The target is a DUF2283 domain-containing protein from Rhodoferax sp.

Target sequence: MNIAYDKATDSLYIHLGDCASVASDEVTDGVVLDFDASGTLVGLDVQQAGQRVDVNNLAVQSNYAEQDDILHLRMSDKPITREVSRDWNTHIGYAADGTIVEIVLLDAKRMHRSRMVSGSHHA

Starting minibinder: QKLYSKYEVRIRFYIYLYQNPEKLDALKAKLNGKEYDINEEKYPDKLMNEEEAQAFFEKQYEDLLAQ

Predicted structure:
Amino acid sequence: MNIAYDKATDSLYIHLGDCASVASDEVTDGVVLDFDASGTLVGLDVQQAGQRVDVNNLAVQSNYAEQDDILHLRMSDKPITREVSRDWNTHIGYAADGTIVEIVLLDAKRMHRSRMVSGSHHA
Amino acid sequence: QKLYSKYEVRIRFYIYLYQNPEKLDALKAKLNGKEYDINEEKYPDKLMNEEEAQAFFEKQYEDLLAQ
Repeated sequence: MNIAYDKATDSLYIHLGDCASVASDEVTDGVVLDFDASGTLVGLDVQQAGQRVDVNNLAVQSNYAEQDDILHLRMSDKPITREVSRDWNTHIGYAADGTIVEIVLLDAKRMHRSRMVSGSHHA
Repeated sequence: QKLYSKYEVRIRFYIYLYQNPEKLDALKAKLNGKEYDINEEKYPDKLMNEEEAQAFFEKQYEDLLAQ
């Protein structure tokens, strides 16, 4: 796992996998998840990252529960105080300071494998 | 005996809901598209066994349904 933060653009990219990204999903404003052809998460792209995540104290862990098709991405050790559910498929957990702590995708590979197209972001 | 961290119980709760579709449907009807409270700072700091995790999921369900 490699973390790249560009202070001049306030852009955060977290490299989570080795395969090329072929599909992307903007799960909330300014937060994009990149997936390979198999639907495996390979990257996280956060714009205006200083406002959205705790860039100075990142604690990134990702876990895929294969039997249940649940992707769990945690970005911070801060406790979650509130959560938003979108289409009951995407759940975003926030700390008290408003930064994102956790993203949970239900049906993660099913949703991202079925939407694959040629061409994508660089990994 | 399988033990669960407080981190893992966040995911295991969704698995619990898959196994209890009436509860899943109730929470979807109430919470989908809305913001709701999660009091993760009050989660047990210890590892939980299966029985403790099950009790935690029942409590979590009740707390969310009461939002």

All structures here are computer models of the target with its binder, and every binding outcome is a prediction drawn from them, not a measurement.

## Trial 1: Y18F

Tyr18, on the binder's first helix, rests against the target's Asp68 and Ile70. With phenylalanine there, the design is predicted to bind far more weakly than the start. It has no reliable modeled position on the target, and the old contacts do not explain why losing a hydroxyl costs so much.

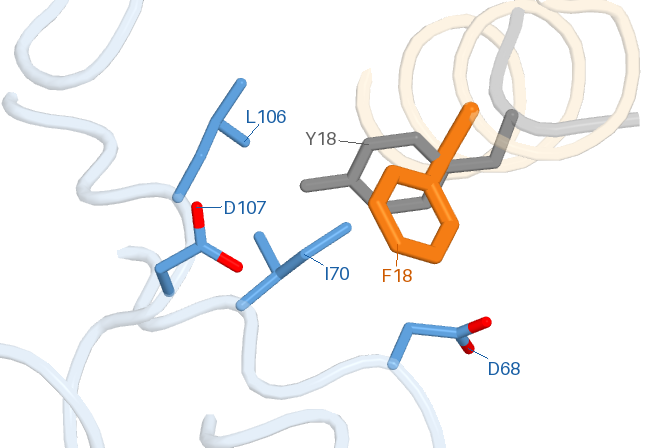
Y18F laid onto the earlier pose, with the old side chain gray, the new one orange, and target Asp68, Ile70, Leu106 and Asp107 blue. Throughout, dashed lines are the polar contacts of just the one model drawn; some don't hold up in repeat predictions, and the text doesn't count them.

## Trial 2: D37M

Asp37, in the binder's long loop, only grazes target Thr81 and Arg82. Predicted binding is about the same with methionine, and the replacement is not kept. The new side chain is just as peripheral, which probably explains the tolerance.

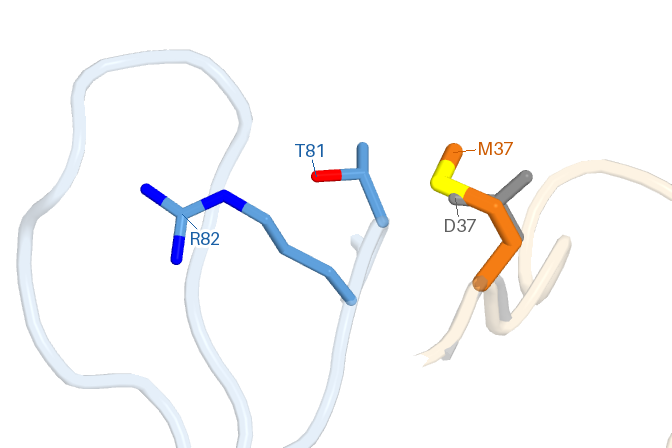
D37M beside target Thr81 and Arg82.

## Trial 3: Y14L

Tyr14, on the binder's first helix, hydrogen-bonds to target Glu83 and lies against His91, Val104 and Leu106. The leucine variant is expected to be a much weaker binder. It cannot be placed with confidence. Leucine is hydrophobic but has neither the broad ring nor the hydroxyl, and both may matter.

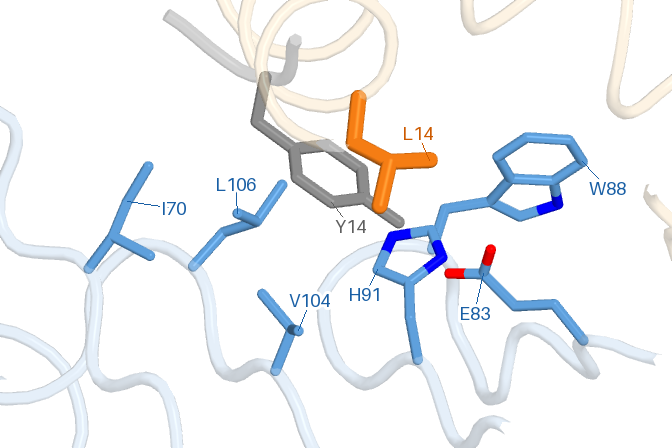
Y14L among target Ile70, Glu83, Trp88, His91, Val104 and Leu106.

## Trial 4: Y14E/Y36H

Tyr14 changes again, now with the binder's loop residue Tyr36, which hydrogen-bonds to target Glu83 through both backbone and side chain and touches Ser85. This pair is predicted to bind far more weakly. No dependable complex emerges. Glutamate near target Glu83 and hydrophobic residues seems a poor match, but the two effects cannot be separated.

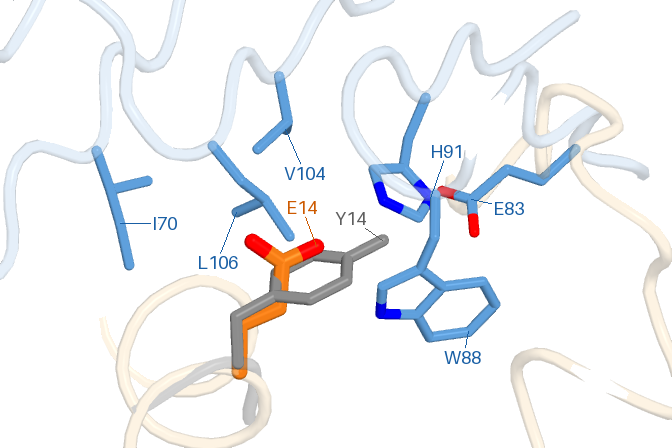
Y14E laid onto the earlier pose, near target Glu83, His91, Val104 and Leu106.

## Trial 5: N32D/Y36R

The binder's loop residue Asn32 touches target Asp87 and Trp88 and hydrogen-bonds to their backbone, while Tyr36 holds Glu83. The double replacement is expected to make a weaker binder. Arg36 keeps the backbone bond, forms a salt bridge with target Glu83 and hydrogen-bonds to Ser85. Asp32 loses target Trp88 and brings negative charge close to Asp87. Repulsion may outweigh the new bridge, though either replacement could be responsible.

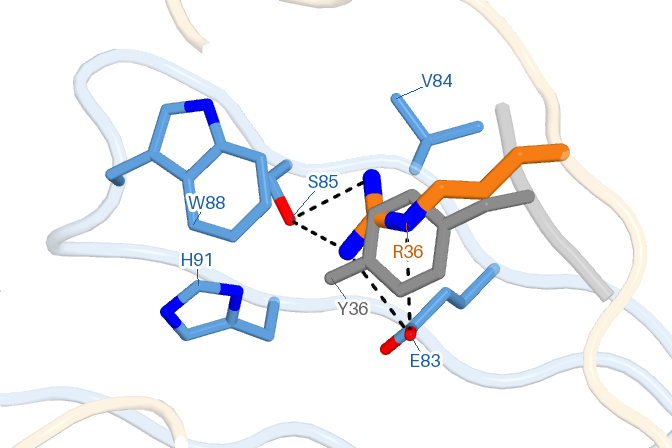
Y36R near target Glu83, Ser85 and Trp88.

## Trial 6: E40K

Glu40, in the binder's loop, forms a salt bridge with target Arg74, hydrogen-bonds to the Ile80 backbone and touches Pro79. With lysine, the design is predicted to bind much more weakly. The binder sits differently, and Lys40 finds no lasting partner. Reversing the charge opposite an arginine likely removes an anchor.

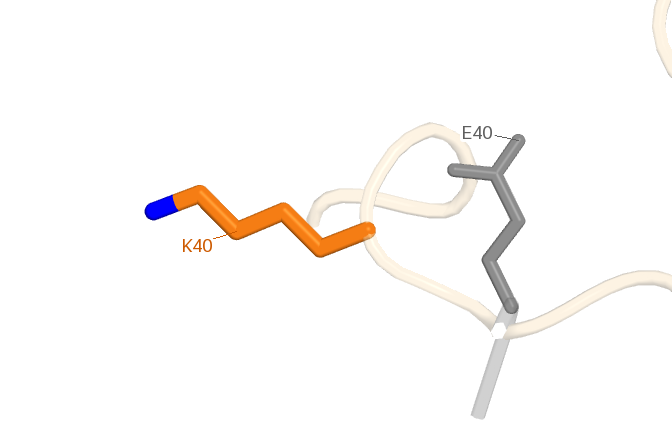
E40K with the old binder laid onto the new pose, where no target residue is close enough to draw.

## Trial 7: E35Q

The binder's loop residue Glu35 lies against target Arg82 and Val84, forming a salt bridge with the arginine. The glutamine variant is expected to be a far weaker binder. Its placement is uncertain. Glutamine stays polar while giving up the charge, so it may lose the bridge and offer nothing in exchange.

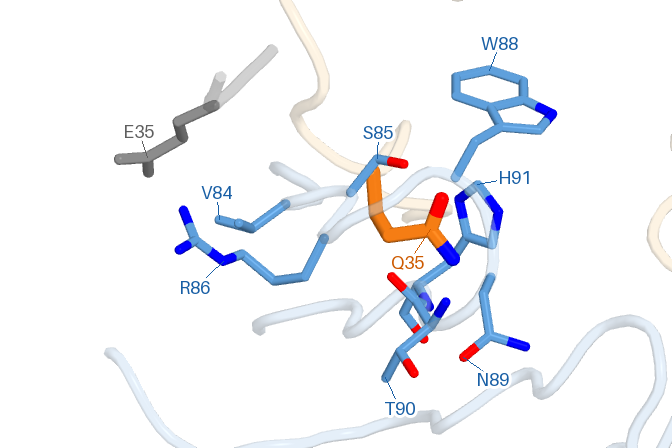
E35Q laid onto the earlier pose, near target Val84, Ser85, Arg86 and Trp88.

## Trial 8: I11E/N39F

Ile11, on the binder's first helix, nestles against target Ile70 and His72, while loop residue Asn39 only brushes Ile80. Together the replacements are predicted to bind far more weakly. The model gives no trustworthy arrangement. Burying a charge against the target's sheet is a plausible cause, although Phe39 may contribute.

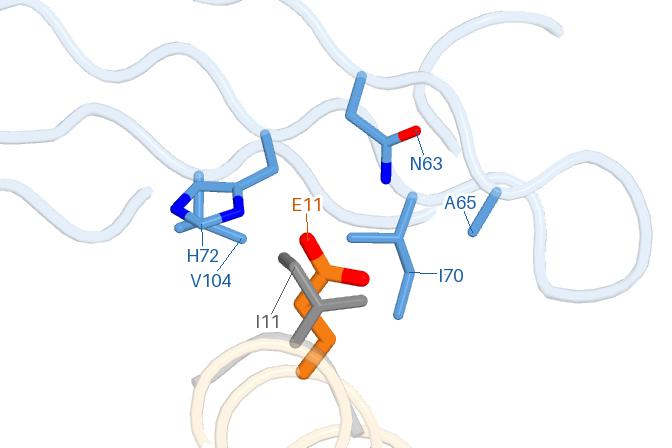
I11E near target Ile70, His72 and Val104.

## Trial 9: L17V/Y18M

On the binder's first helix, Leu17 makes glancing contact with target Trp88, and Tyr18 rests on Asp68 and Ile70. This variant is predicted to bind more tightly and becomes the best design so far, so both replacements carry forward.

Val17 and Met18 both settle against target Trp88, and Met18 also reaches Leu106. The binder's Phe13 joins them on the tryptophan, while its Asn32 loses the hydrogen bond to that residue's backbone. A fuller hydrophobic cluster around the indole ring probably explains the gain, but neither replacement can be credited alone.

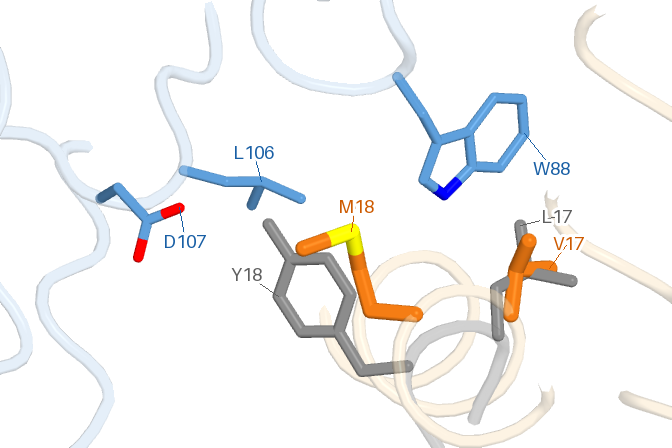
L17V/Y18M near target Trp88, Leu106 and Asp107, with the old binder laid onto the new pose.

## Trial 10: R12D/L31M

In the best design so far, first-helix Arg12 forms a salt bridge with target Asp68, and second-helix Leu31 skims Ser85. The new pair is expected to make a much weaker binder. Met31 gains contact with target Ser85 and Arg86, but Asp12 holds nothing consistently. The charge reversal is the likelier cause, though it is not tested alone.

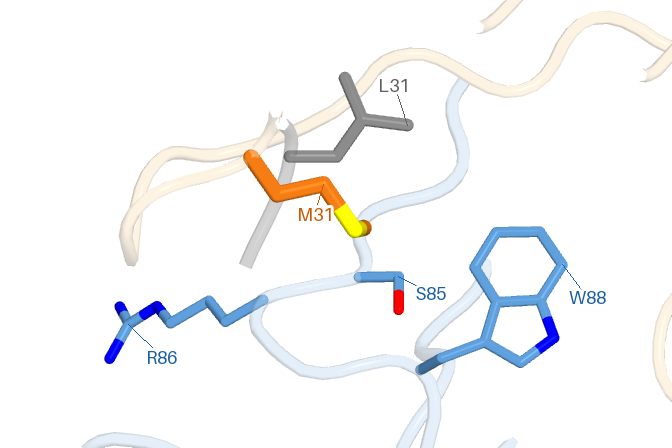
L31M near target Ser85, Arg86 and Trp88, with the old binder laid onto the new pose.

## Trial 11: I38N

The binder's loop residue Ile38 lies against target Ile80, Thr81 and Glu83, with a backbone hydrogen bond to Thr81. With asparagine, the design is predicted to bind far more weakly. The binder shifts, and Asn38 bonds to target Glu83 and Ser85 instead. Binder Ile11 leaves target Ile70, and binder Phe13 leaves Trp88. Isoleucine probably keeps the loop in register, a role that new hydrogen bonds do not replace.

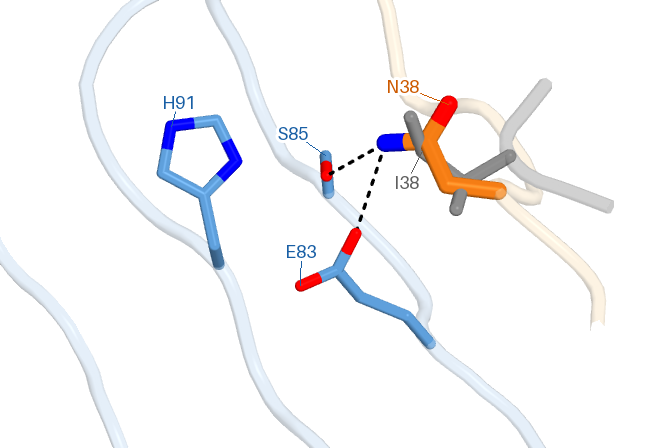
I38N near target Glu83, Ser85 and His91, with the old binder laid onto the new pose.

## Trial 12: I15V/L64A

Ile15, on the binder's first helix, contacts target Asp68 and Ile70, while third-helix Leu64 scarcely reaches Trp88. Shortening both is expected to give a far weaker binder. The complex is no longer modeled reliably. Valine may leave a gap at the interface, or alanine may loosen the binder's own fold.

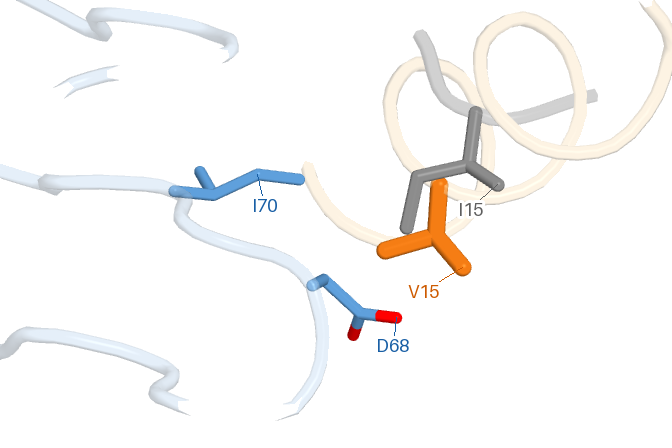
I15V beside target Asp68 and Ile70.

## Trial 13: K28Y

Lys28, on the binder's second helix, leans on target Asp87. The tyrosine variant is predicted to bind much more weakly. Tyr28 touches target Asp87 and Trp88, but the binder's Met18 loses contact with Trp88 and its Tyr14 loses a backbone hydrogen bond to it. The added ring may crowd out better partners of the tryptophan.

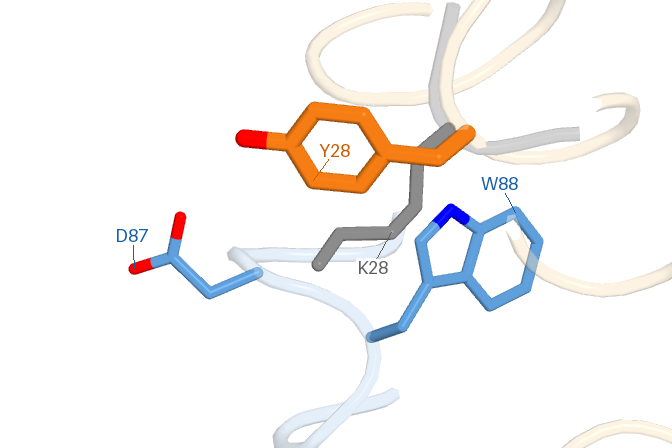
K28Y beside target Asp87 and Trp88.

## Trial 14: I15R/N39L

The binder's Ile15 sits on target Asp68 and Ile70, and its Asn39 lies at the edge of Ile80. This combination is expected to be a much weaker binder. No convincing pose results. Arginine could in principle pair with target Asp68, but may fit poorly over Ile70. The effect of Leu39 remains unresolved.

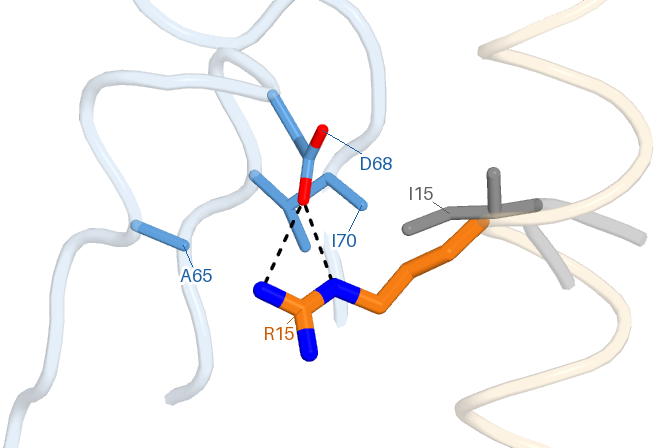
I15R near target Ala65, Asp68 and Ile70.

## Trial 15: E35L

The binder's Glu35 still touches target Val84 and forms its salt bridge with Arg82. With leucine, the design is predicted to bind more tightly, and it becomes the best design so far. Leu35 lies against target Arg82 and Tyr94, and the binder's Tyr4 gains contact with Ala65.

The salt bridge is therefore dispensable in the model. Leucine probably compensates by covering the arginine's aliphatic stem and the tyrosine ring, something the polar glutamine of trial 7 would do less well.

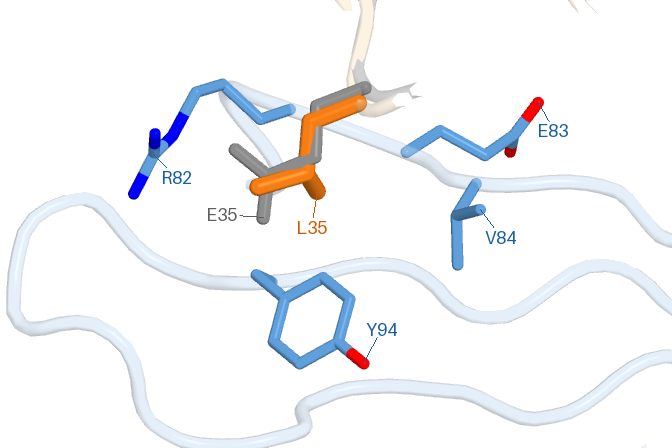
E35L near target Arg82, Glu83, Val84 and Tyr94.

## Trial 16: N32E

The binder's Asn32 hydrogen-bonds to the backbone of target Asp87. Glutamate here is expected to make a far weaker binder. Glu32 touches target Arg86 but loses that bond and sits near Asp87. Since aspartate in trial 5 also brought like charges together, repulsion is a reasonable explanation.

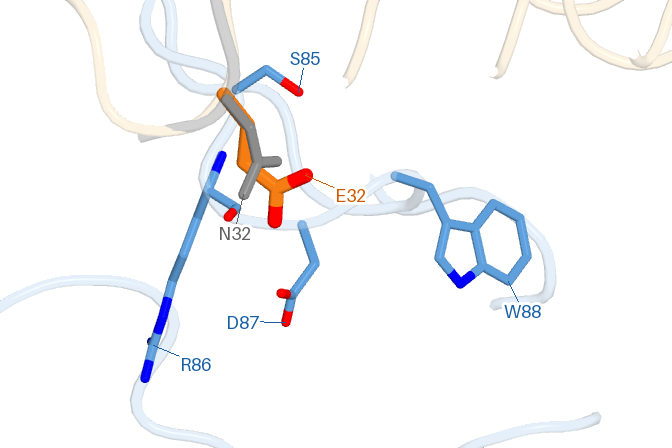
N32E near target Ser85, Arg86, Asp87 and Trp88.

## Trial 17: M18V

The binder's Met18 spans target Trp88 and Leu106. With valine, the design is predicted to bind much more weakly. Val18 keeps only Leu106, and the binder's Ile11 loses target Ile70. The short, branched side chain probably cannot bridge both partners. Hydrophobicity alone seems insufficient here, as phenylalanine also suggests.

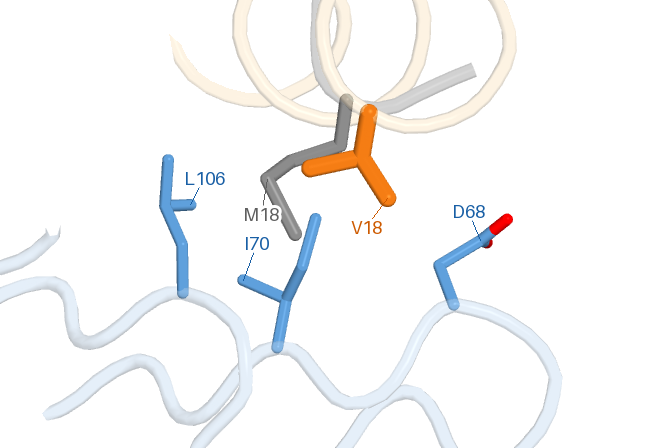
M18V near target Asp68, Ile70 and Leu106, with the old binder laid onto the new pose.

## The resulting design

The overall best design, from trial 15, carries L17V/Y18M/E35L. Its interface is modeled with confidence, and it is expected to be a far stronger binder than the start.

Final sequence: QKLYSKYEVRIRFYIYVMQNPEKLDALKAKLNGKLYDINEEKYPDKLMNEEEAQAFFEKQYEDLLAQ

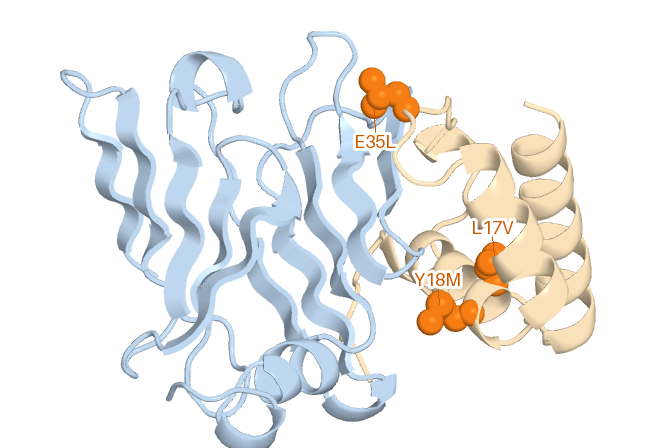
The whole final complex, with the target pale blue, the binder pale orange and the side chains that differ from the start as orange spheres.

## What this target wants

The predictions favor a helix lying across the target's sheet, with hydrophobic side chains gathered around target Trp88. Binder Phe13, Val17, Met18, Leu24 and Leu27 surround that ring, and long, flexible methionine at position 18 also reaches Leu106. Position 14 favors tyrosine, which combines packing with a hydrogen bond to target Glu83. The isoleucines at 11 and 15 cover target Ile70 and seem worth keeping, although they were changed only in paired replacements.

Along the binder's loop, the models favor backbone pairing with target Thr81, Glu83 and Ser85. The preferred side chains are neutral asparagine at 32, leucine at 35, tyrosine at 36, isoleucine at 38 and glutamate at 40, opposite target Arg74. Position 37 tolerates methionine without predicted gain.

The predictions argue against negative charge at binder position 32, positive charge at 40, an aromatic ring at 28, shortening the side chain at 14 or 18, and neutral polar amides at 35 or 38. Reversing the charge at 12 also looks risky. New contacts do not appear to pay when they disturb the existing packing on target Trp88 and Ile70.